# Designing a minibinder against exosporium protein C

The target is exosporium protein C from Paenibacillaceae.

Target sequence: MTQLLDARTSTNITLATPLFPVDSFLFQNPTLVGQIGLNVAADTEGVIRVKLEGQIGVFIVAENAFSPVMQITIVRGDQPTDPLVSTTFVQFLPAEVGPKSIAIEAADFNVQAPESGVLVYTMYATSQSEDMGRPGPECLTGVAVTD

Starting binder sequence: MRFPNFNGNPDENYLKKLREFLRKMIREVRRRDLSPEARRELMRLIYEMAALAAEVRDRIRSGDFEGMEELMEDFVEEFEEIFEEFVEILEENN

This is the structural model for those sequences.
Amino acid sequence: MTQLLDARTSTNITLATPLFPVDSFLFQNPTLVGQIGLNVAADTEGVIRVKLEGQIGVFIVAENAFSPVMQITIVRGDQPTDPLVSTTFVQFLPAEVGPKSIAIEAADFNVQAPESGVLVYTMYATSQSEDMGRPGPECLTGVAVTD
Amino acid sequence: MRFPNFNGNPDENYLKKLREFLRKMIREVRRRDLSPEARRELMRLIYEMAALAAEVRDRIRSGDFEGMEELMEDFVEEFEEIFEEFVEILEENN
């Protein structure tokens, strides 16, 4: 019998309420664009599964001579080097400009109950192009269940 | 930093100048030690200018030049208004 363990949503940037991003661009090293902590007791039994959904709003400020590529990763943990759950590459046409909304779906299966009682997922984004802005939204949702 | 002059030729060379200018605006925001509020306001203006530049690009590339002189005068006026606000915020925040 499948049981709900926890469901969480984090919002890093919203269009309705200005937030305080440290960097307004997705360039160079992976940038944190979402993070959640799911309550999963350390003694949880069964097969733990997590469904993850992310949304990132970006803005391509000007067209490029090449096709810009954006990389989006979700890790189980709070560091970019933690176990990888999902990697997505999004390629844009050279002439594309303006706002882009990117939706990511990912799943983490057969997850061990964390000793801390909190299962952390972090979403990172980066771009090779310096003209990829991040006006938002930036949102990560997770649902943990056990069977 | 100065907004590029429109020499009366709505062509690919003008579009290139607009793109280079947008990238200069981005670099100004990136290199400065700005408050989060100032950075957000400056980025909003960059996005507005980028959207307007895309409209100009699409019109020029469509090949429909009817009324283009008046249209370009309106675009340049809008670009200049956006840029004036951009500079004003930069000066208020270093």

Every structure and every effect on binding described here is a computed prediction, not a measurement.

Round 1. The starting design, our current lead, receives isoleucine in place of Ala54 and tyrosine in place of Arg57, both on helix 2. For binding to the target, the pair is predicted to be very harmful. Ala54 only grazes the target's Val97, but Arg57 forms a salt bridge with its Glu63 and a hydrogen bond to its Ala95 backbone. Tyrosine cannot supply that positive charge, which may explain the loss. The variant has no reliable placement on the target, so its own contacts cannot be read.

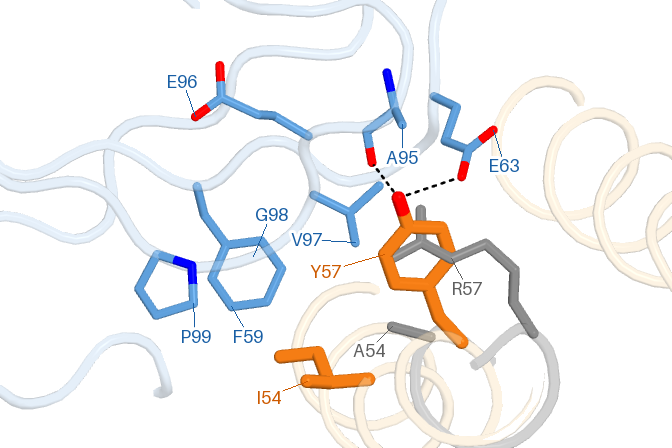
Tyrosine in place of Arg57 and isoleucine in place of Ala54 near target Glu63, Ala95 and Val97, with old side chains gray, new ones orange and target residues blue. Dashes in these pictures mark polar contacts in a single prediction; some don't hold up in repeat predictions, and the text doesn't count them.

Round 2. Helix 2 takes isoleucine in place of Pro36 and glutamine in place of Arg57. In predicted binding, this variant is severely impaired. Pro36 makes only glancing contact with target Phe20, so position 57 is the likelier cause: glutamine can donate hydrogen bonds, but it is shorter than arginine and has no charge to offer target Glu63.

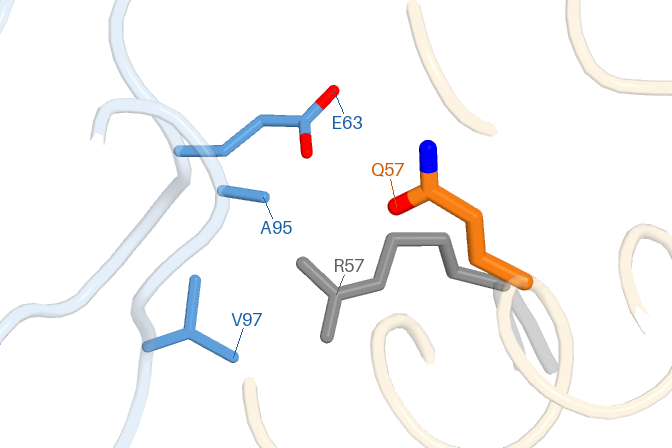
Glutamine in place of Arg57, overlaid on the lead's pose, with target Glu63, Ala95 and Val97.

Round 3. The mutations are tryptophan in place of Arg40 and asparagine in place of Arg57, again on helix 2. Of the two designs, the better predicted binder is the current lead, by far. Arg40 rests against target Pro18, where a rigid ring might fit poorly. Still, three poor variants now share the loss of Arg57, which suggests that its reach to target Glu63 and Ala95 matters.

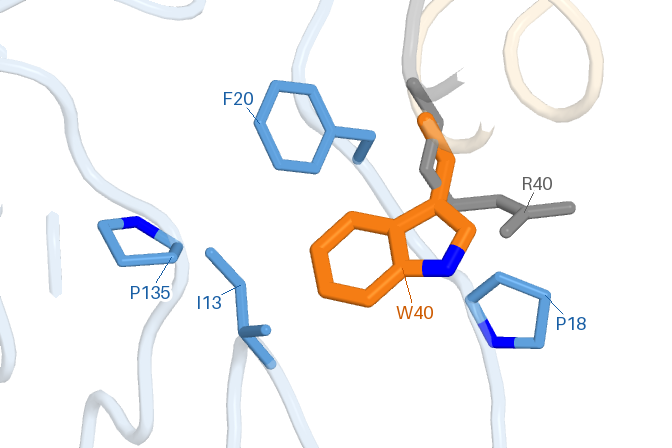
Tryptophan in place of Arg40, with target Pro18, Phe20 and Pro135.

Round 4. Threonine in place of Ile26 on helix 1 comes with glutamine in place of Met43 and valine in place of Arg61 on helix 2. The combination does great harm to modelled binding. In the lead, Ile26 lies against target Phe25, Val61 and Asp131, Met43 meets target Ser24 and Phe25, and Arg61 pairs with target Glu63. Two nonpolar side chains turn polar and a salt bridge goes, so no single mutation can be blamed.

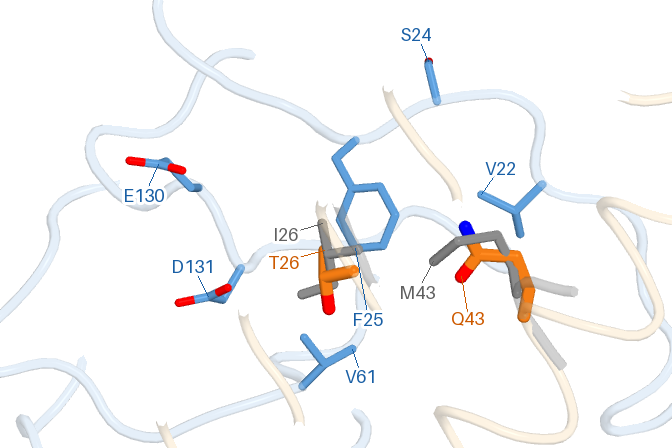
Threonine in place of Ile26 and glutamine in place of Met43, with target Ser24, Phe25 and Val61.

Round 5. Helix 2 receives asparagine in place of Arg39, phenylalanine in place of Arg40 and glutamate in place of Ile46. Binding-wise, the variant is expected to be badly impaired. The original residues touch the target's Ser24, Pro18 and Val61, respectively. Glutamate is a plausible culprit, since burying a charge against valine strips away its water without providing a partner.

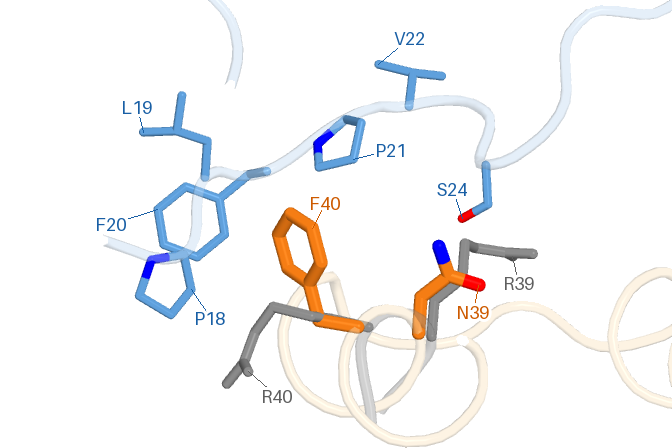
Asparagine in place of Arg39 and phenylalanine in place of Arg40, overlaid on the lead's pose, with target Pro18 and Ser24.

Round 6. This variant has lysine in place of both Ile26 and Arg57. Between it and the current lead, the prediction strongly favors the lead. Lysine at 26 would bring a charge beside the target's nonpolar Phe25 and Val61. At 57 it preserves the charge but lacks arginine's forked tip, which may be needed to engage target Glu63 and Ala95 together.

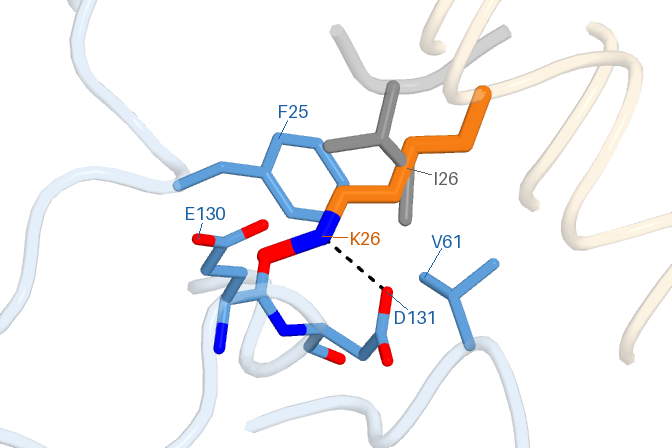
Lysine in place of Ile26, with target Phe25, Val61 and Asp131.

Round 7. Tyrosine in place of Arg27 on helix 1 accompanies glutamine in place of Met43. For predicted binding, the pair is about inconsequential, and the lead stays. Arg27's salt bridge to target Glu130 disappears, and tyrosine finds no lasting partner. Gln43 retains contact with target Phe25 and hydrogen-bonds to the target's Asp23 backbone. The binder also shifts, and its Tyr47 now meets Phe25. Gains may offset losses here, and Gln43 looks a less likely cause of round 4's result.

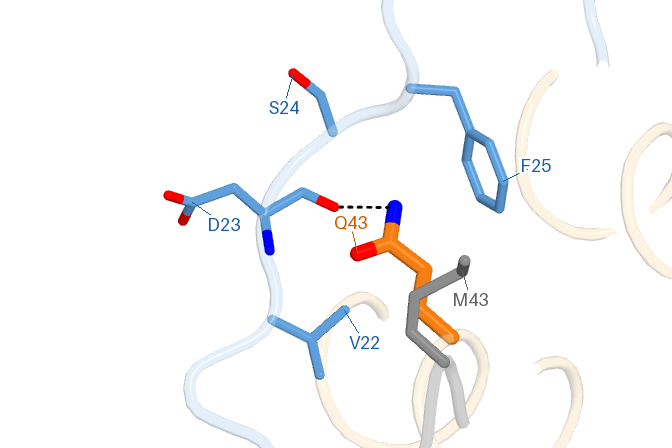
Glutamine in place of Met43, with target Asp23, Ser24 and Phe25.

Round 8. The binder takes alanine in place of Arg23 on helix 1 and valine in place of Tyr47 on helix 2. Its computed binding is heavily impaired. Arg23 hydrogen-bonds to the target's Glu63 backbone and forms a salt bridge with its Asp131, neither of which an alanine side chain can do. Tyr47 covers the target's Phe59, Val61 and Pro135, a nonpolar patch that valine would probably fill less completely.

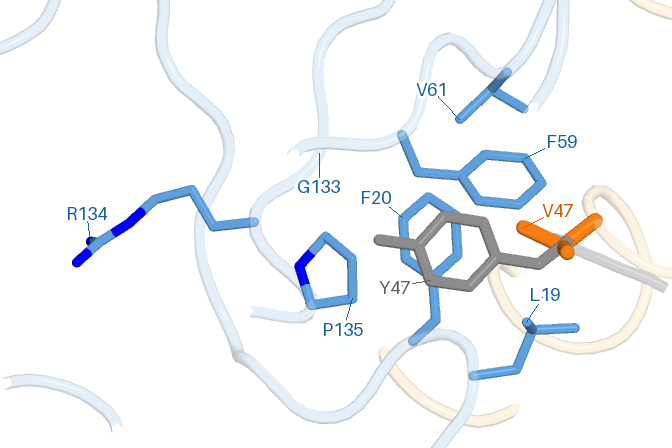
Valine in place of Tyr47, with target Phe59, Val61 and Pro135.

Round 9. Tryptophan in place of Arg44 on helix 2 is paired with phenylalanine in place of Leu71 on helix 3. Of the two designs, the better predicted binder is the variant, which becomes the current lead. Arg44 has no consistent contact, whereas Trp44 settles against target Pro135, and aromatic rings generally pack well on proline. Position 71 makes no stable contact before or after. Trp44 is the more visible explanation, but an indirect contribution from Phe71 cannot be excluded.

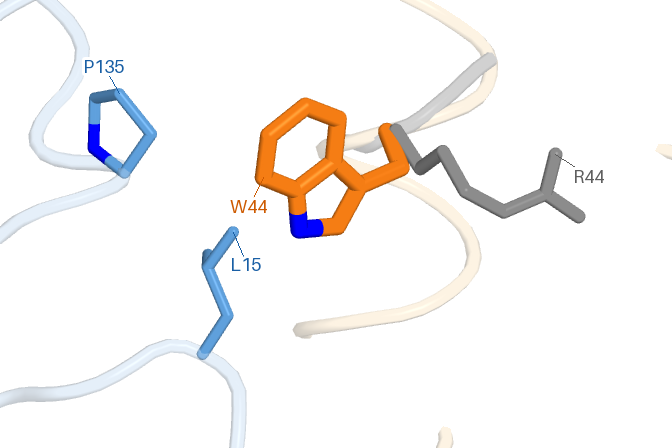
Tryptophan in place of Arg44, with target Leu15 and Pro135.

Round 10. The mutations are proline in place of both Arg23 and Tyr47, and leucine in place of Arg30 on helix 1. They are predicted to be very damaging to binding. In this lead, Arg23 pairs with target Asp131 and Arg30 with target Glu130, while Tyr47 also hydrogen-bonds to the target's Arg134 backbone. None of the replacements can reproduce these interactions. Proline also lacks the backbone NH that a helix relies on, so both contact helices may be distorted.

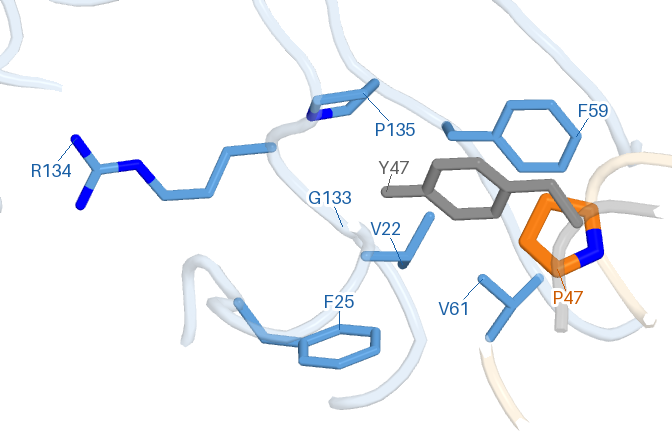
Proline in place of Tyr47, with target Phe59, Val61, Arg134 and Pro135.

Round 11. Tyrosine in place of Leu22 on helix 1 joins leucine in place of Arg30 and arginine in place of Met43. In modelled binding, the variant is much worse. The salt bridge from Arg30 to target Glu130 is again removed. The larger side chains might also crowd the interface, where Leu22 meets target Val61 and Met43 meets target Ser24, but the complex is too uncertain to tell.

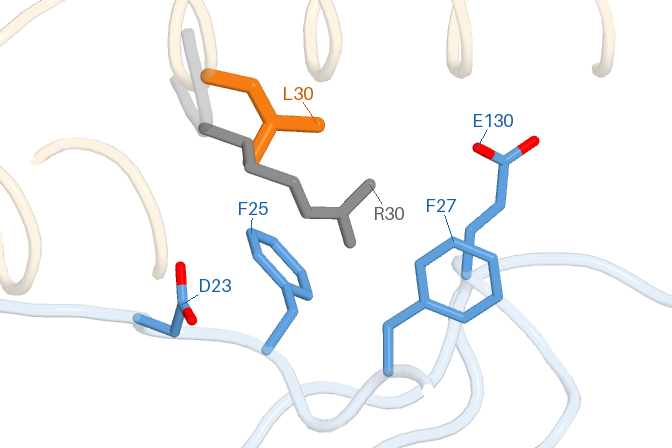
Leucine in place of Arg30, overlaid on the lead's pose, with target Phe25, Phe27 and Glu130.

Round 12. The binder receives valine in place of Ile26 and glutamine in place of Arg39. Of lead and variant, the variant is expected to bind better, and both mutations carry forward. Arg39 simply leans on target Ser24, whereas Gln39 adds hydrogen bonds to that serine's side chain and backbone, a plausible source of the gain. Val26 stays nonpolar and keeps target Val61, though it gives up Phe25 and Asp131. The binder's Met43 also loses contact with Ser24.

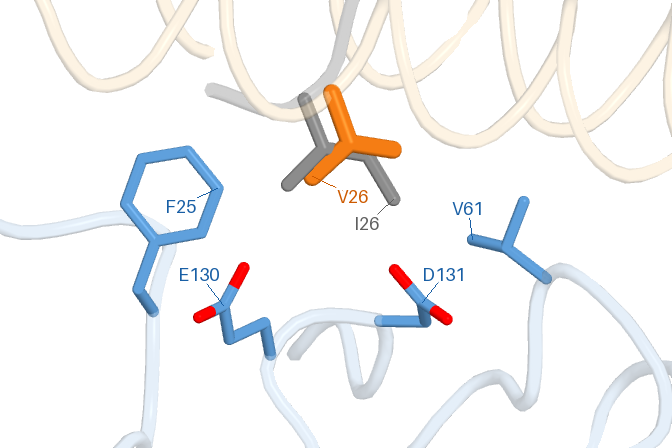
Valine in place of Ile26, with target Phe25, Val61 and Asp131.

Round 13. Helix 2 takes threonine in place of Tyr47 and lysine in place of Arg57. For binding to the target, the computed effect is very harmful. Small, polar threonine probably covers the target's Phe59, Val61 and Pro135 poorly. Lys57 appears in a second poor variant, hinting that charge alone is insufficient there, although its companion mutation could be responsible each time.

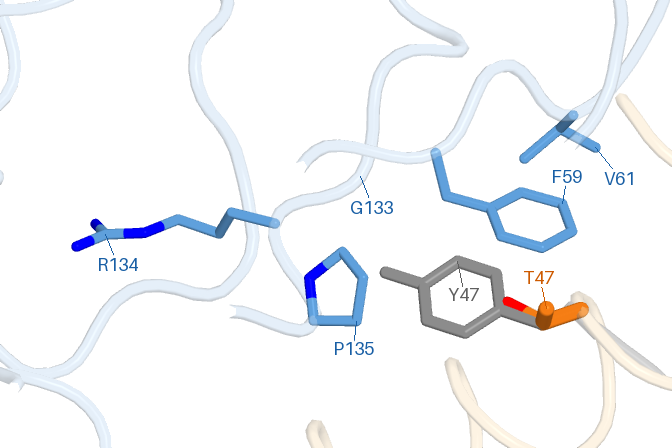
Threonine in place of Tyr47, overlaid on the lead's pose, with target Phe59, Val61 and Pro135.

Round 14. This variant carries isoleucine in place of Arg30 and methionine in place of Tyr47. Its predicted binding is greatly impaired. Arg30 lies on target Phe25 and holds target Glu130 through both a salt bridge and a backbone hydrogen bond, and isoleucine could offer only the packing. Methionine suits a nonpolar patch but lacks tyrosine's hydroxyl for bonding to target Arg134. Either loss could matter.

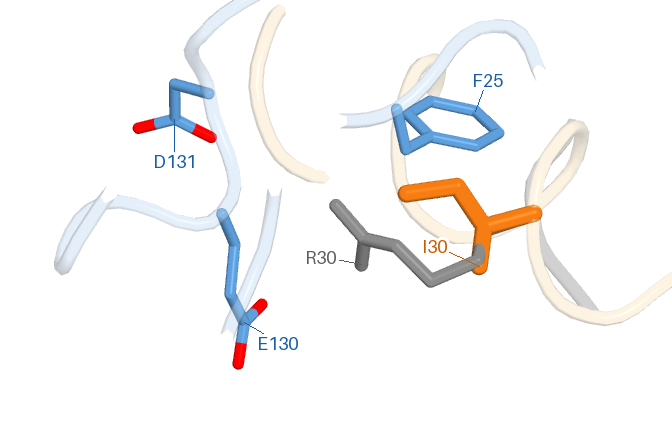
Isoleucine in place of Arg30, overlaid on the lead's pose, with target Phe25, Glu130 and Asp131.

Round 15. The binder gets tyrosine in place of both Arg23 and Arg61. Of the two designs, the current lead is by far the better binder in the prediction. Both arginines engage target Glu63, Arg23 at its backbone and Arg61 at its charged side chain, and Arg23 also pairs with target Asp131. Bulky, neutral rings probably complement these acidic loops poorly.

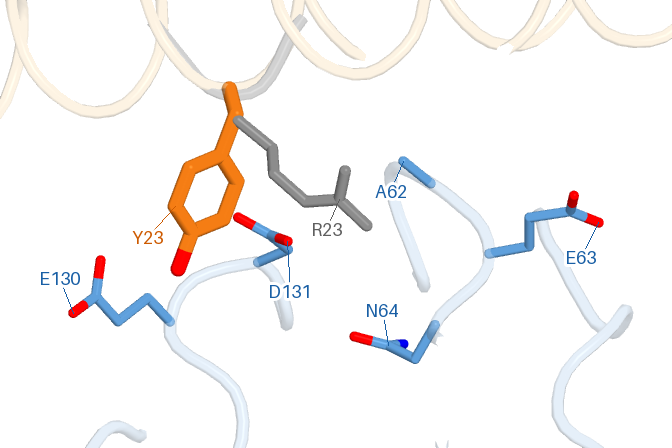
Tyrosine in place of Arg23, overlaid on the lead's pose, with target Glu63, Asn64 and Asp131.

Round 16. Helix 2 receives arginine in place of Gln39, isoleucine in place of Tyr47 and glycine in place of Ala50. For modelled binding, the set makes little difference, and it is not kept. Ile47 retains target Phe59 and Pro135 but loses Val61, Gly133 and the Arg134 hydrogen bond. Gly50 scarcely reaches target Val61, where alanine touches both it and Phe59. Arg39 meets target Val22 and hydrogen-bonds to Ser24 through its own backbone. Helix 1 loses some packing, but the binder's Met43 gains target Ser24, Arg134 and Pro135, which may compensate.

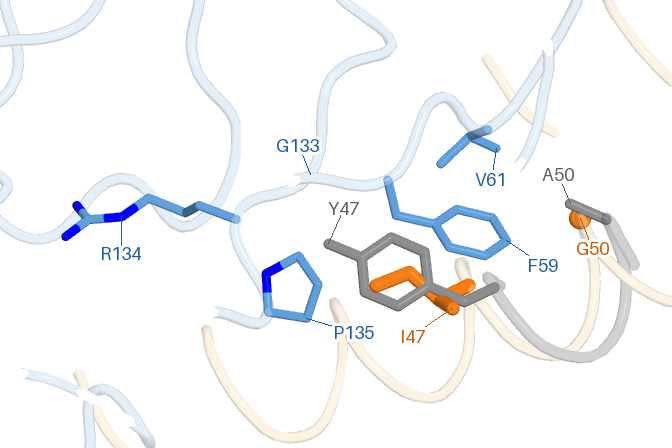
Isoleucine in place of Tyr47 and glycine in place of Ala50, with target Phe59, Val61 and Pro135.

Round 17. Lysine in place of Arg23 on helix 1 comes with serine in place of Met43 and lysine in place of Ala51 on helix 2. Binding-wise, the variant is predicted to be improved, and it becomes the current lead. Lys23 keeps the bond to the target's Glu63 backbone, trading the Asp131 salt bridge for contact with target Ala62 and a hydrogen bond to Asn64. Ser43 still touches target Phe25, and the long Lys51 reaches target Phe59, which alanine does not. Nearby, Val26 regains target Asp131, while Arg30 loses its bond to the target's Glu130 backbone. The credit belongs to the three mutations jointly.

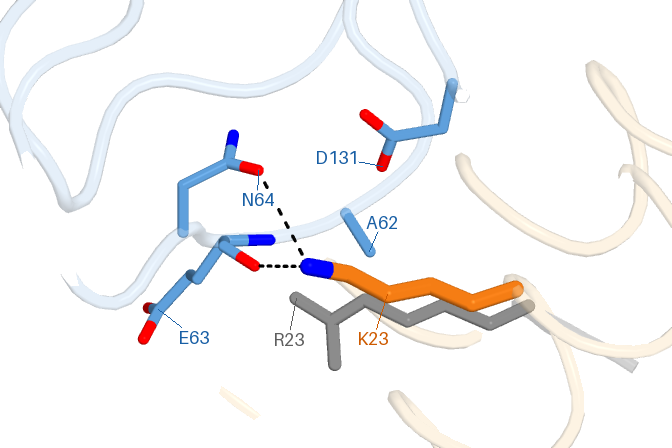
Lysine in place of Arg23, with target Ala62, Glu63, Asn64 and Asp131.

The best design is that of round 17, which also carries the mutations from rounds 9 and 12. It is predicted to bind far better than the starting design, with a confidently modelled interface.

Final binder sequence: MRFPNFNGNPDENYLKKLREFLKKMVREVRRRDLSPEAQRELSWLIYEMAKLAAEVRDRIRSGDFEGMEEFMEDFVEEFEEIFEEFVEILEENN

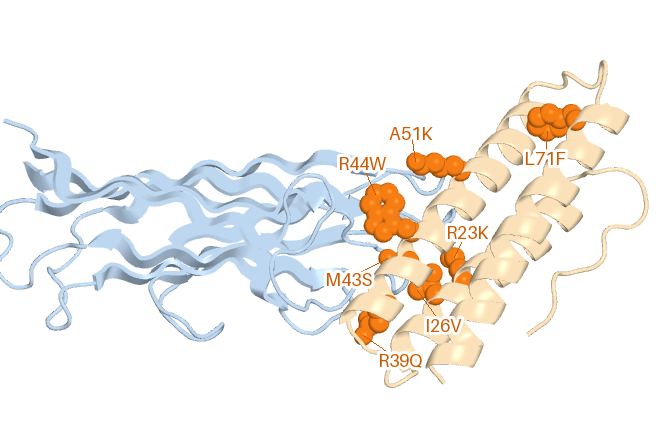
The whole final complex, with the target pale blue, the binder pale orange and side chains that differ from the start as orange spheres.

The predictions favor a binder with a nonpolar core of contacts on helices 1 and 2. Its Leu22, Val26, Ile46, Tyr47 and Ala50 surround target Val61, with Val26 extending to target Phe25, Tyr47 and Lys51 to target Phe59, and Trp44 and Tyr47 to target Pro135. Position 47 seems to suit a substantial hydrophobic side chain, although isoleucine is tolerated in one combination and methionine fares poorly in another. Position 43 can accept neutral polar residues.

Around that core, the predictions favor positive charges facing the target's acidic loops: binder Arg19, Arg57 and Arg61 for Glu63, and Arg30 for Glu130, with Arg27 apparently more dispensable. They also favor hydrogen-bonding side chains at binder position 23, for target Glu63 and Asn64, and at 39, for target Ser24. They disfavor variants that replace Arg30, Arg57 or Arg61, put polar or charged residues at 26 or 46, or place proline within the contact helices. Because every round changes several residues, each of these preferences is an inference from combinations.